Redesigning an antibody Fv against HigB

The target was endoribonuclease HigB from Proteus vulgaris (residues named without a prefix): MIKSFKHKGLKLLFEKGVTSGVPAQDVDRINDRLQAIDTATEIGELNRQIYKLHPLKGDREGYWSITVRANWRITFQFINGDAYILNYEDYH

The starting Fv (heavy chain H:, light chain L:, each numbered sequentially) was: VH: EVQLVQSGAEVKKPGASVKVSCKASGYNFTGYAIHWVRQAPGQGLEWIGGIVPLFDYTIYRRKFQGRVTMTADTSTSTVYMELSSLRSEDTAVYYCARLSKKLGNYWGQGTLVTVSS VL: DVQVTQSPSSLSASVGDRVTITCRSSQSDDDISLEDLLSWYLHKPGKAPQLLIYEASNRASGVPDRFSGSGSGTDFTLTISSLQPEDFATYYCMQYLSERLTFGQGTKVEIK

Modelled complex:
Amino acid sequence: MIKSFKHKGLKLLFEKGVTSGVPAQDVDRINDRLQAIDTATEIGELNRQIYKLHPLKGDREGYWSITVRANWRITFQFINGDAYILNYEDYH
Amino acid sequence: EVQLVQSGAEVKKPGASVKVSCKASGYNFTGYAIHWVRQAPGQGLEWIGGIVPLFDYTIYRRKFQGRVTMTADTSTSTVYMELSSLRSEDTAVYYCARLSKKLGNYWGQGTLVTVSS
Amino acid sequence: DVQVTQSPSSLSASVGDRVTITCRSSQSDDDISLEDLLSWYLHKPGKAPQLLIYEASNRASGVPDRFSGSGSGTDFTLTISSLQPEDFATYYCMQYLSERLTFGQGTKVEIK
């Protein structure tokens, strides 16, 4: 289950269906990935080719990344079947 | 049925290394973390680290960083824990475990490692 | 690393006694509720640890209702309302944070 968000736009989209906090072109892809994260019980369930699931390193140890579009990704901690601190980030 | 079967007891001298195996069955091996926990005589439980076989993703307790290596072999569904530069205080029973609040907890039978002069 | 402190380290009790064990985590988090990630285990020599309580207050399957957990923030409590002969064991809290596990030092519950 998703338990917390860092990104306010993701939170509004997930909890209330409010789309104004994320790019309009990304809404459907974001919702797909949020639903997958919310239902996953183990991290391997997010290992879908289009998500490009991978762990983050260094200062971001304990975080996972899945791709939404181009350089944009959802990052989160995944702890004992729950997801925390979801963020929507541009990576260069 | 989920099962975790560990390798047998080991006797080592100080300064040696030990490699303990944990063979998993009954579930999708690559996506689920395996944790290693030890208990020295008269001591409490101590987490050593964990591995998600997907991408060989490892997290170690900082105390063991530099002395422990965990690996996975997906072809045999087996996780390995190698502890180097052994000392007498590393004498313990070593457990592998798959710990999940939703999917249940499964523990290996334990592997006694004795470090003696 | 997160530190987890249990109290007491041991206690002596009789069958039928109410037993209370406390657990304190050294770290809080603005974005993560630590009670979601706090478990209690029972451990007897020669056996694997047994999950008693998950998410601070939820009994695991098959665990008797004399076991209860409570707490929030960084402070948690395991209570055994009426101690039974099979409950003499060592009890551990475990904090699961940032994919790391931290056990408390353990509380040995002994027959008086």

All structures and effects on binding described here came from calculation, and none was measured in an experiment.

1. H:Y57->T in CDR-H2 and L:Y96->W in CDR-L3 together gave slightly higher predicted affinity than the starting design. Threonine still lay against P55 and W64 but lacked the tyrosine's hydrogen bond to the G62 backbone, while tryptophan retained the contacts with I79 and N80. Elsewhere, L:E55 gained a salt bridge to K3 and L:E99 lost its hydrogen bond to W64. Neither mutation could be credited alone, and the pair became the incumbent.

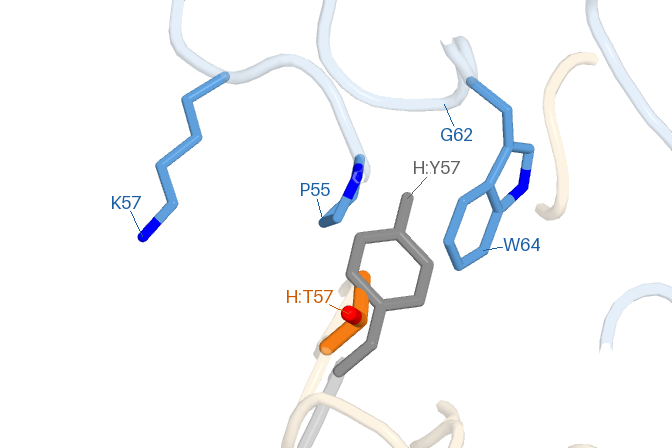
H:Y57->T near P55, G62 and W64, with the old side chain gray, the new one orange and target residues blue. Only one of the repeated predictions is pictured each time, with dashes for its possible hydrogen bonds; some don't hold up in repeat predictions, and the text doesn't count them.

2. The combination of H:V52->Q (CDR-H2), H:S100->I (CDR-H3) and L:L37->I (CDR-L1) was strongly disfavored by the calculation. In the incumbent, H:V52 grazed I43, H:S100 hydrogen-bonded to E42, and L:L37 rested on I79 and Y84. Isoleucine cannot replace a serine hydroxyl, but the variant could not be placed reliably on the target, so the cause remained uncertain. It was discarded.

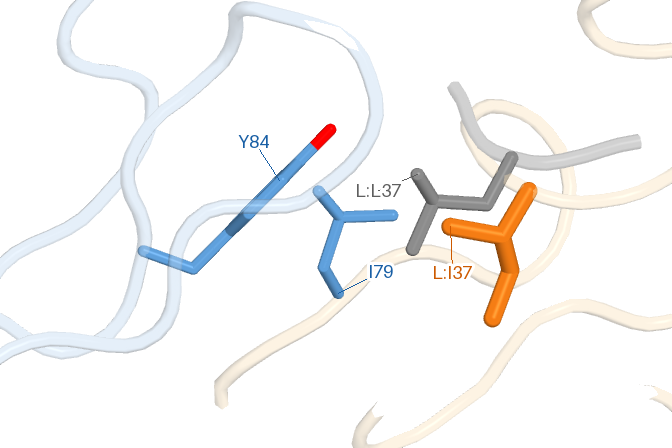
L:L37->I beside I79 and Y84.

3. H:V52->W with L:D31->W in CDR-L1 was predicted to weaken binding greatly and was dropped. L:D31 had touched I85 and bonded through its backbone to S4; no dependable model showed where the tryptophans would lie. This variant and the previous one both enlarged H:V52, suggesting limited room there, although neither tested that position alone.

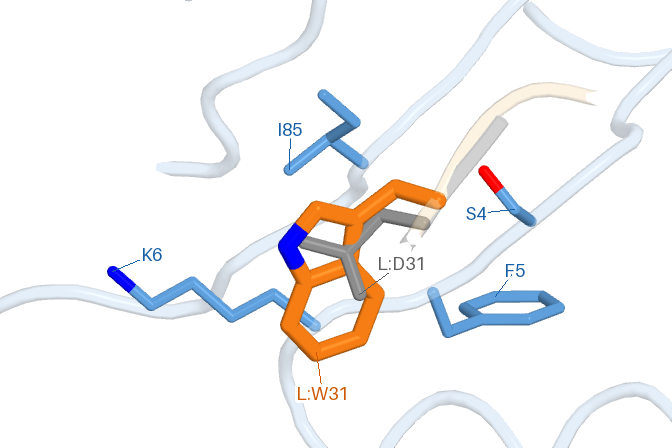
L:D31->W with S4, F5, K6 and I85.

4. With H:L99->Q in CDR-H3 and L:D31->Y, predicted affinity was much higher, and both were carried forward. The tyrosine preserved the backbone bond to S4 and the contact with I85 while also reaching K6, whose long aliphatic stem offers a suitable surface for an aromatic ring. H:Q99, like the leucine, only brushed N80, and the L:E55 salt bridge to K3 disappeared. The added K6 contact was a plausible source of the gain, but a contribution from glutamine could not be excluded.

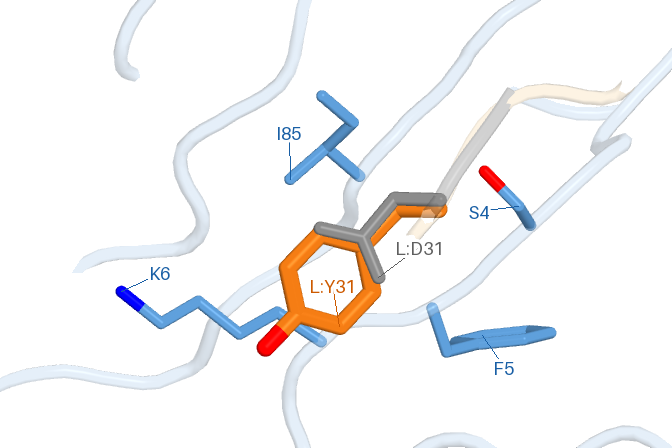
L:D31->Y with S4, F5, K6 and I85.

5. H:K102->R in CDR-H3 and L:E99->M in CDR-L3 left predicted affinity about the same. Methionine spread over G62, Q77 and I79, where glutamate had only skimmed G62. Arginine, however, gave up the lysine's contact with T41 and found no stable partner, and the backbone bond between H:G31 and I43 was lost. Gains and losses may have cancelled, and the incumbent stayed.

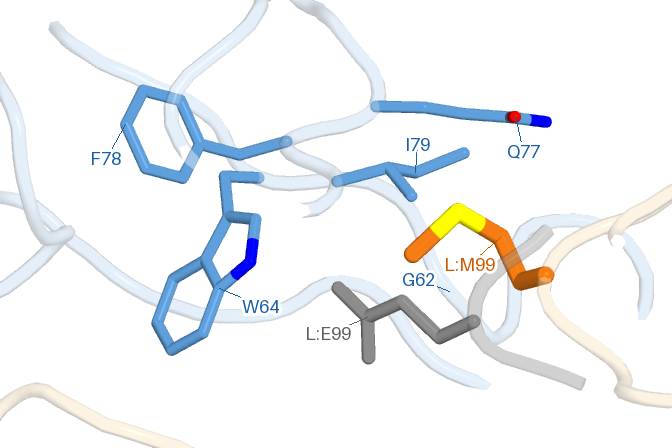
L:E99->M near G62, Q77 and I79.

6. H:Y32->F in CDR-H1, H:T57->Y and H:S100->H were together predicted to strengthen binding, giving a new incumbent. Histidine kept the serine's backbone bond to N80, added a hydrogen bond to the T41 backbone, and fitted against T41 and G81. Its ring can supply both a polar group and a packing surface, which may suit this site. H:Y57 recovered its bond to G62, and H:F32 lay on E42 as tyrosine had. The shares of the three mutations were not separated.

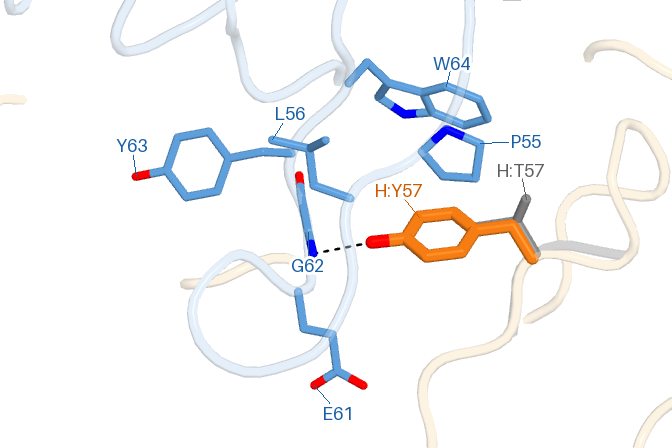
H:T57->Y near P55, G62 and W64.

7. H:G31->S in CDR-H1, H:Q99->L and L:E99->Q lowered predicted affinity and were not kept. Serine contacted and hydrogen-bonded to E42, but the glycine's main-chain bond to I43 was gone. L:Q99 bonded to Q77 in place of the F78 backbone, while H:L99 remained at the fringe of N80. The exchanged hydrogen bonds may have been a poor trade, though the loss could not be assigned to one mutation.

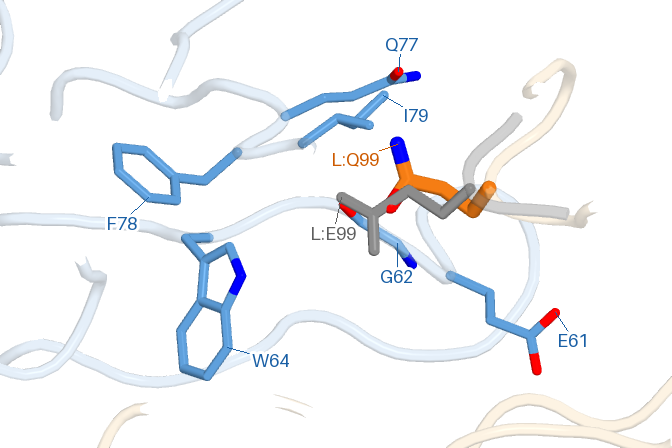
L:E99->Q among G62, Q77, F78 and I79.

8. The CDR-H3 pair H:H100->Y and H:K101->P was roughly neutral in the calculation, so the incumbent stood. Tyrosine reproduced the histidine's interactions with T41 and G81. Proline touched N80 but could not replace the lysine's salt bridge to D82, and both positions lost their backbone bonds to N80. The neighboring H:K102 took up the pairing with D82, which may have compensated.

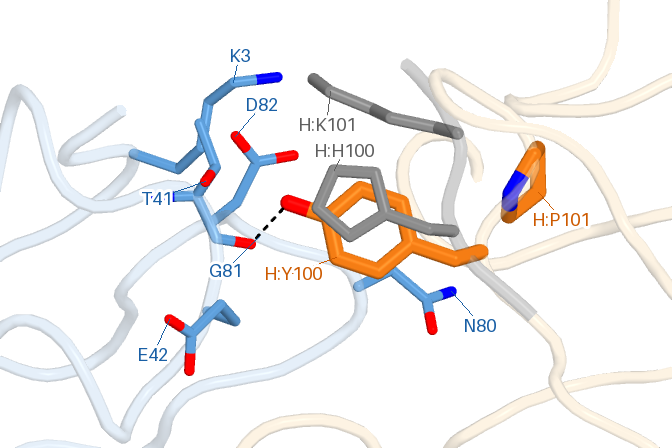
H:H100->Y and H:K101->P with T41, N80, G81 and D82.

9. H:L103->S in CDR-H3 made no appreciable difference to predicted affinity and was not adopted. Leucine had scarcely reached T41, and serine made no lasting contact. Although some hydrogen bonds shifted elsewhere, this side chain appeared to contribute little to the interface.

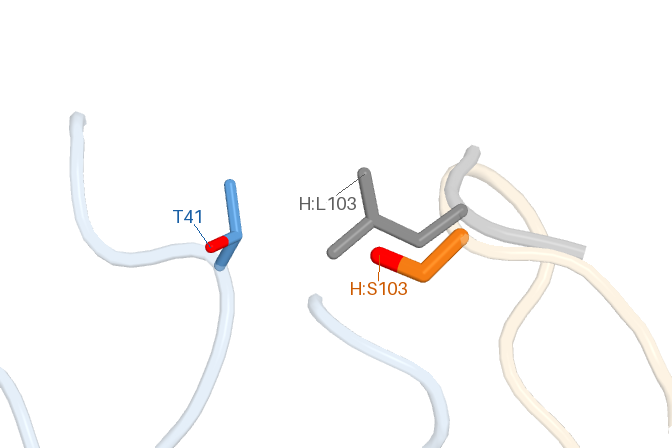
H:L103->S beside T41.

10. L:Y31->D with L:E99->Q was predicted to weaken binding, leaving the incumbent in place. Aspartate held on to S4 and I85 but no longer reached K6. Glutamine kept the bond to the F78 backbone while losing contact with G62 and I79. The result agreed with variant 4 in suggesting a benefit from tyrosine against K6, again with a second mutation complicating the comparison.

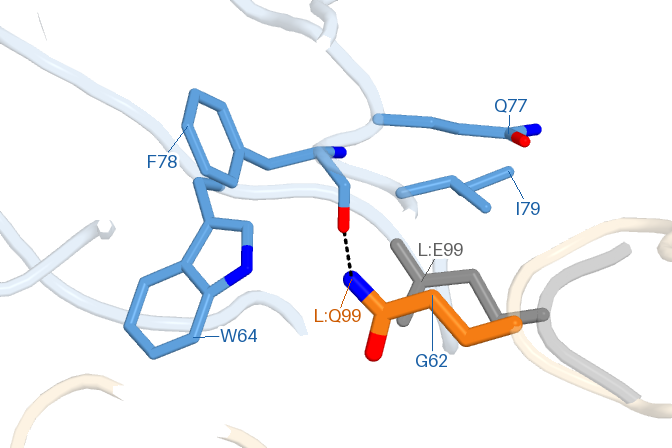
L:E99->Q near G62, F78 and I79.

11. H:L54->I in CDR-H2 was slightly disfavored by the calculation and was set aside. Both isomers lay against N47, but H:F55 lost contact with target residue H54, and H:G31 lost its backbone bond to I43. Moving the branch closer to the main chain may have disturbed the fit of the surrounding loops.

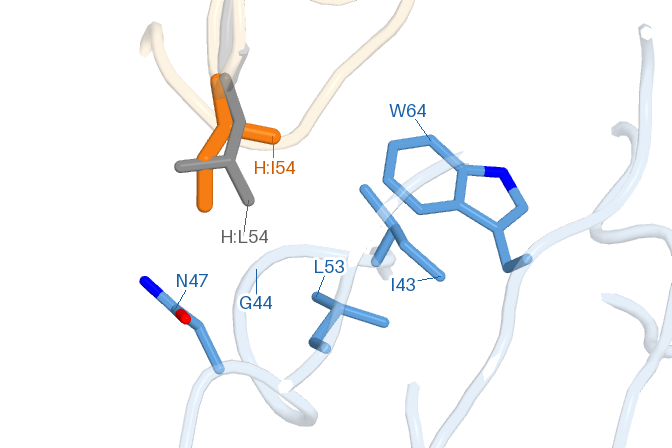
H:L54->I with I43, N47 and L53.

12. After H:T58->A in CDR-H2 and L:W96->Y, predicted affinity was essentially unchanged, and neither was retained. Alanine, like threonine, made only glancing contact with E61. Tyrosine still covered I79 but fell short of N80, suggesting that the larger ring of L:W96 added little.

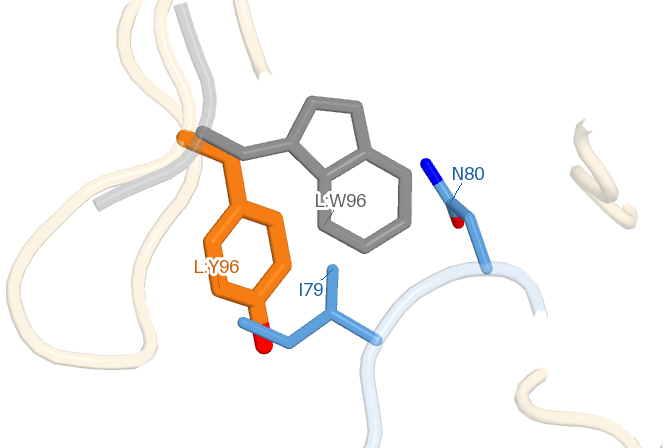
L:W96->Y beside I79 and N80.

13. H:H100->S combined with L:E99->M gave lower predicted affinity and was rejected. Serine kept only the backbone bond to N80, forfeiting the histidine's interactions with T41 and G81. Methionine touched G62 but lost the glutamate's hold on F78 and I79. Because methionine had been tolerated in variant 5, removal of the histidine was the likelier cause, though not an isolated one.

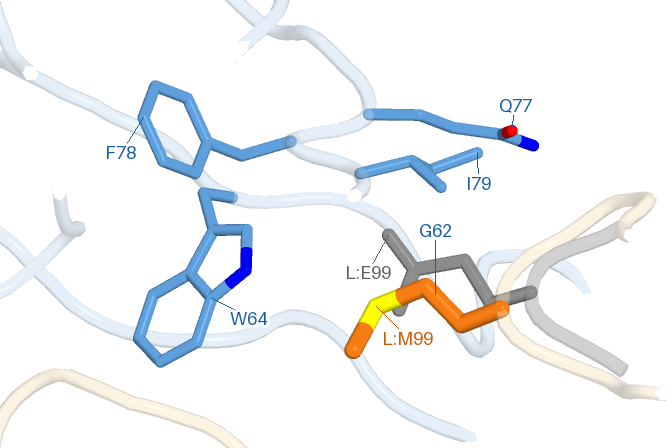
L:E99->M near G62, F78 and I79.

14. H:H100->Y with L:E99->Q was disfavored by the calculation, and the incumbent remained. Unlike the tyrosine in variant 8, this one rested on N80 without engaging T41 or G81. Glutamine hydrogen-bonded to Q77 and the G62 backbone instead of F78. The comparison suggested that a ring in place of H:H100 was useful mainly when it reached T41 and G81.

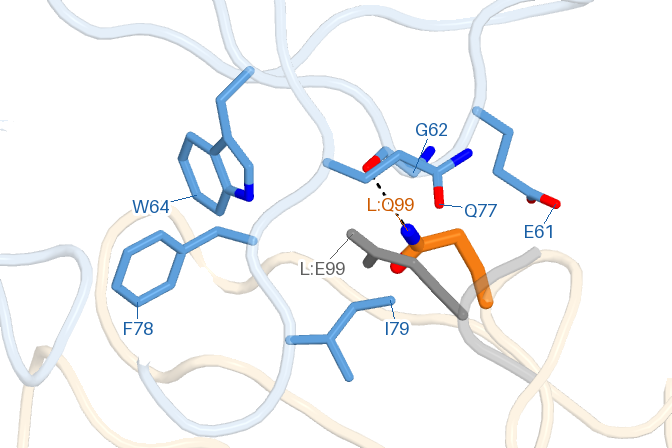
L:E99->Q among G62, Q77 and F78.

15. H:Y57->A alone was predicted to strengthen binding slightly and entered the incumbent. Alanine still met P55 and W64, although the hydrogen bond to G62 was lost. H:I59 now contacted G62, and L:E99 moved from F78 and I79 to a bond with Q77. A small side chain seemed sufficient here, consistent with variant 1, so the gain in variant 6 probably came from the mutations that accompanied the tyrosine.

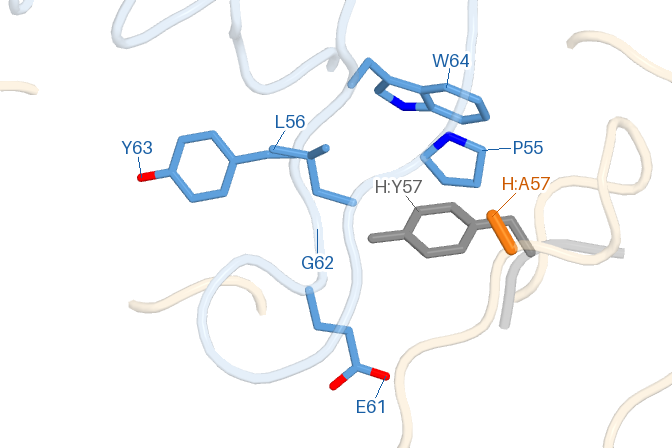
H:Y57->A near P55, G62 and W64.

16. L:E99->Q on its own left predicted affinity about level and was not taken forward. The hydrogen bond to Q77 gave way to contact with Y63, and H:N28 lost a bond to E42. The negative charge thus appeared dispensable in this background, hinting that the companion mutations mattered more in variants 7, 10 and 14.

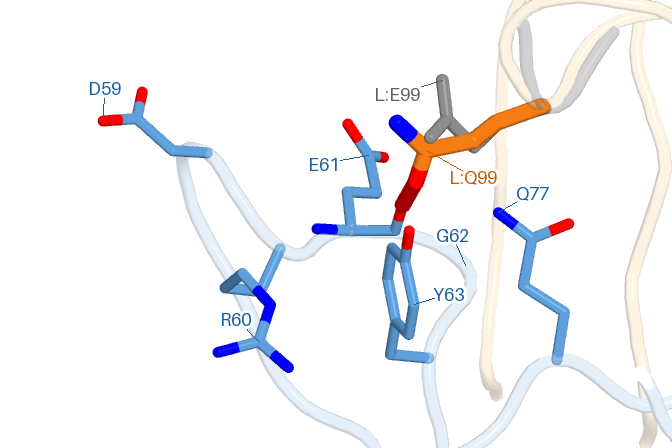
L:E99->Q with G62, Y63 and Q77.

17. H:Q99->F had little effect on computed binding, and glutamine was kept. Either side chain only grazed N80. Elsewhere, L:W96 regained N80 and L:E99 returned from Q77 to F78 and I79, while H:N28 lost its bond to E42. The added ring found no new target surface, which may explain the indifference.

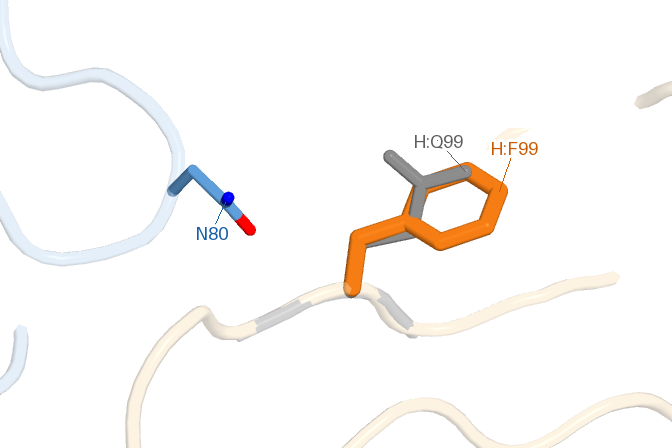
H:Q99->F beside N80.

18. For H:F32->Y with L:E99->L, predicted affinity was lower, and the incumbent was retained. Tyrosine lay on E42 just as phenylalanine had. Leucine touched G62 and Q77 but could not form the glutamate's hydrogen bond. Target residue E61 also lost both its salt bridge with L:R100 and its contact with H:I59, a plausible cost that could not be traced to either mutation alone.

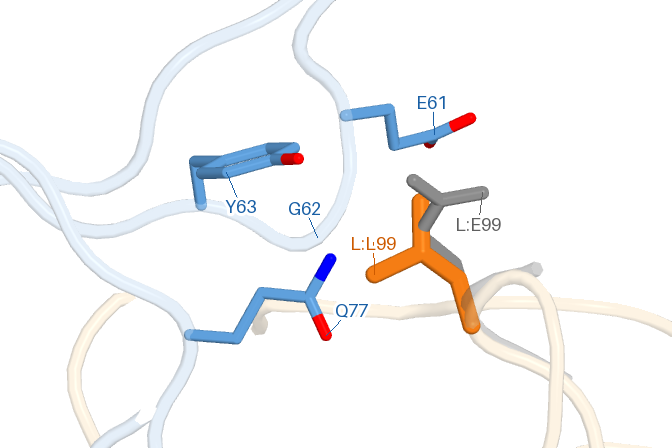
L:E99->L near E61, G62 and Q77.

19. L:W96->N was slightly favored by the calculation and was adopted. Tryptophan had rested on I79, whereas asparagine made only marginal contact with I79 and N80. L:E99 settled against I79 and gave up its bond to Q77, which L:S98 took over. The contacts of asparagine itself did not explain the gain; the smaller residue may have let CDR-L3 fit more comfortably.

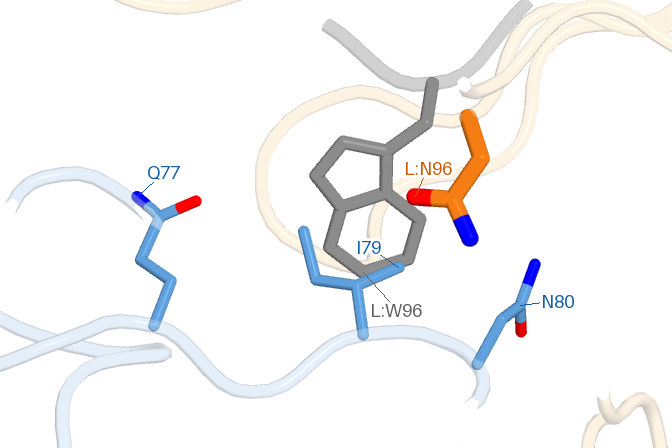
L:W96->N with Q77, I79 and N80.

Variant 19 was the best design overall, with a confidently modelled interface and much higher predicted affinity than the start. It carried H:Y32->F, H:Y57->A, H:L99->Q, H:S100->H, L:D31->Y and L:Y96->N.

Its sequence was: VH: EVQLVQSGAEVKKPGASVKVSCKASGYNFTGFAIHWVRQAPGQGLEWIGGIVPLFDATIYRRKFQGRVTMTADTSTSTVYMELSSLRSEDTAVYYCARQHKKLGNYWGQGTLVTVSS VL: DVQVTQSPSSLSASVGDRVTITCRSSQSDDYISLEDLLSWYLHKPGKAPQLLIYEASNRASGVPDRFSGSGSGTDFTLTISSLQPEDFATYYCMQNLSERLTFGQGTKVEIK

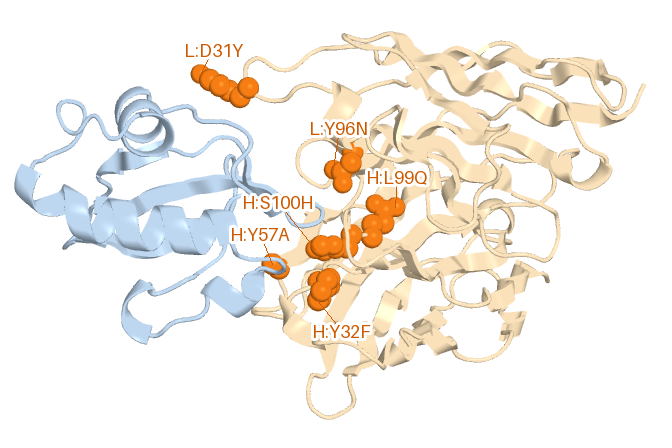
The final complex, with the target pale blue, the binder pale orange and side chains that differ from the start as orange spheres.

Taken together, the predictions favored tyrosine at L:31, lying against K6 and I85, and histidine at H:100, bonding to the T41 backbone beside N80 and G81. Each appeared in an improved variant and was removed in a poorer one, although always with other mutations. Around them, the modelled interface rested on hydrophobic side chains: H:F55 on the L53, P55 and W64 patch, H:L54 on N47, H:F32 on E42, and L:I32 and L:L37 across I79, Y84 and I85. Basic residues met the target's acidic groups, H:K101 pairing with D82 and L:R100 with E61. Of these positions, H:55, L:32 and L:100 were never varied.

Large rings were unnecessary at H:57 and L:96, where alanine and asparagine were slightly preferred, and no replacement of L:E99 appeared in an improved variant. The calculations argued mildly against isoleucine at H:54 and, on the evidence of combined mutations only, against enlarging H:V52, replacing H:G31 or disturbing the contacts with E61.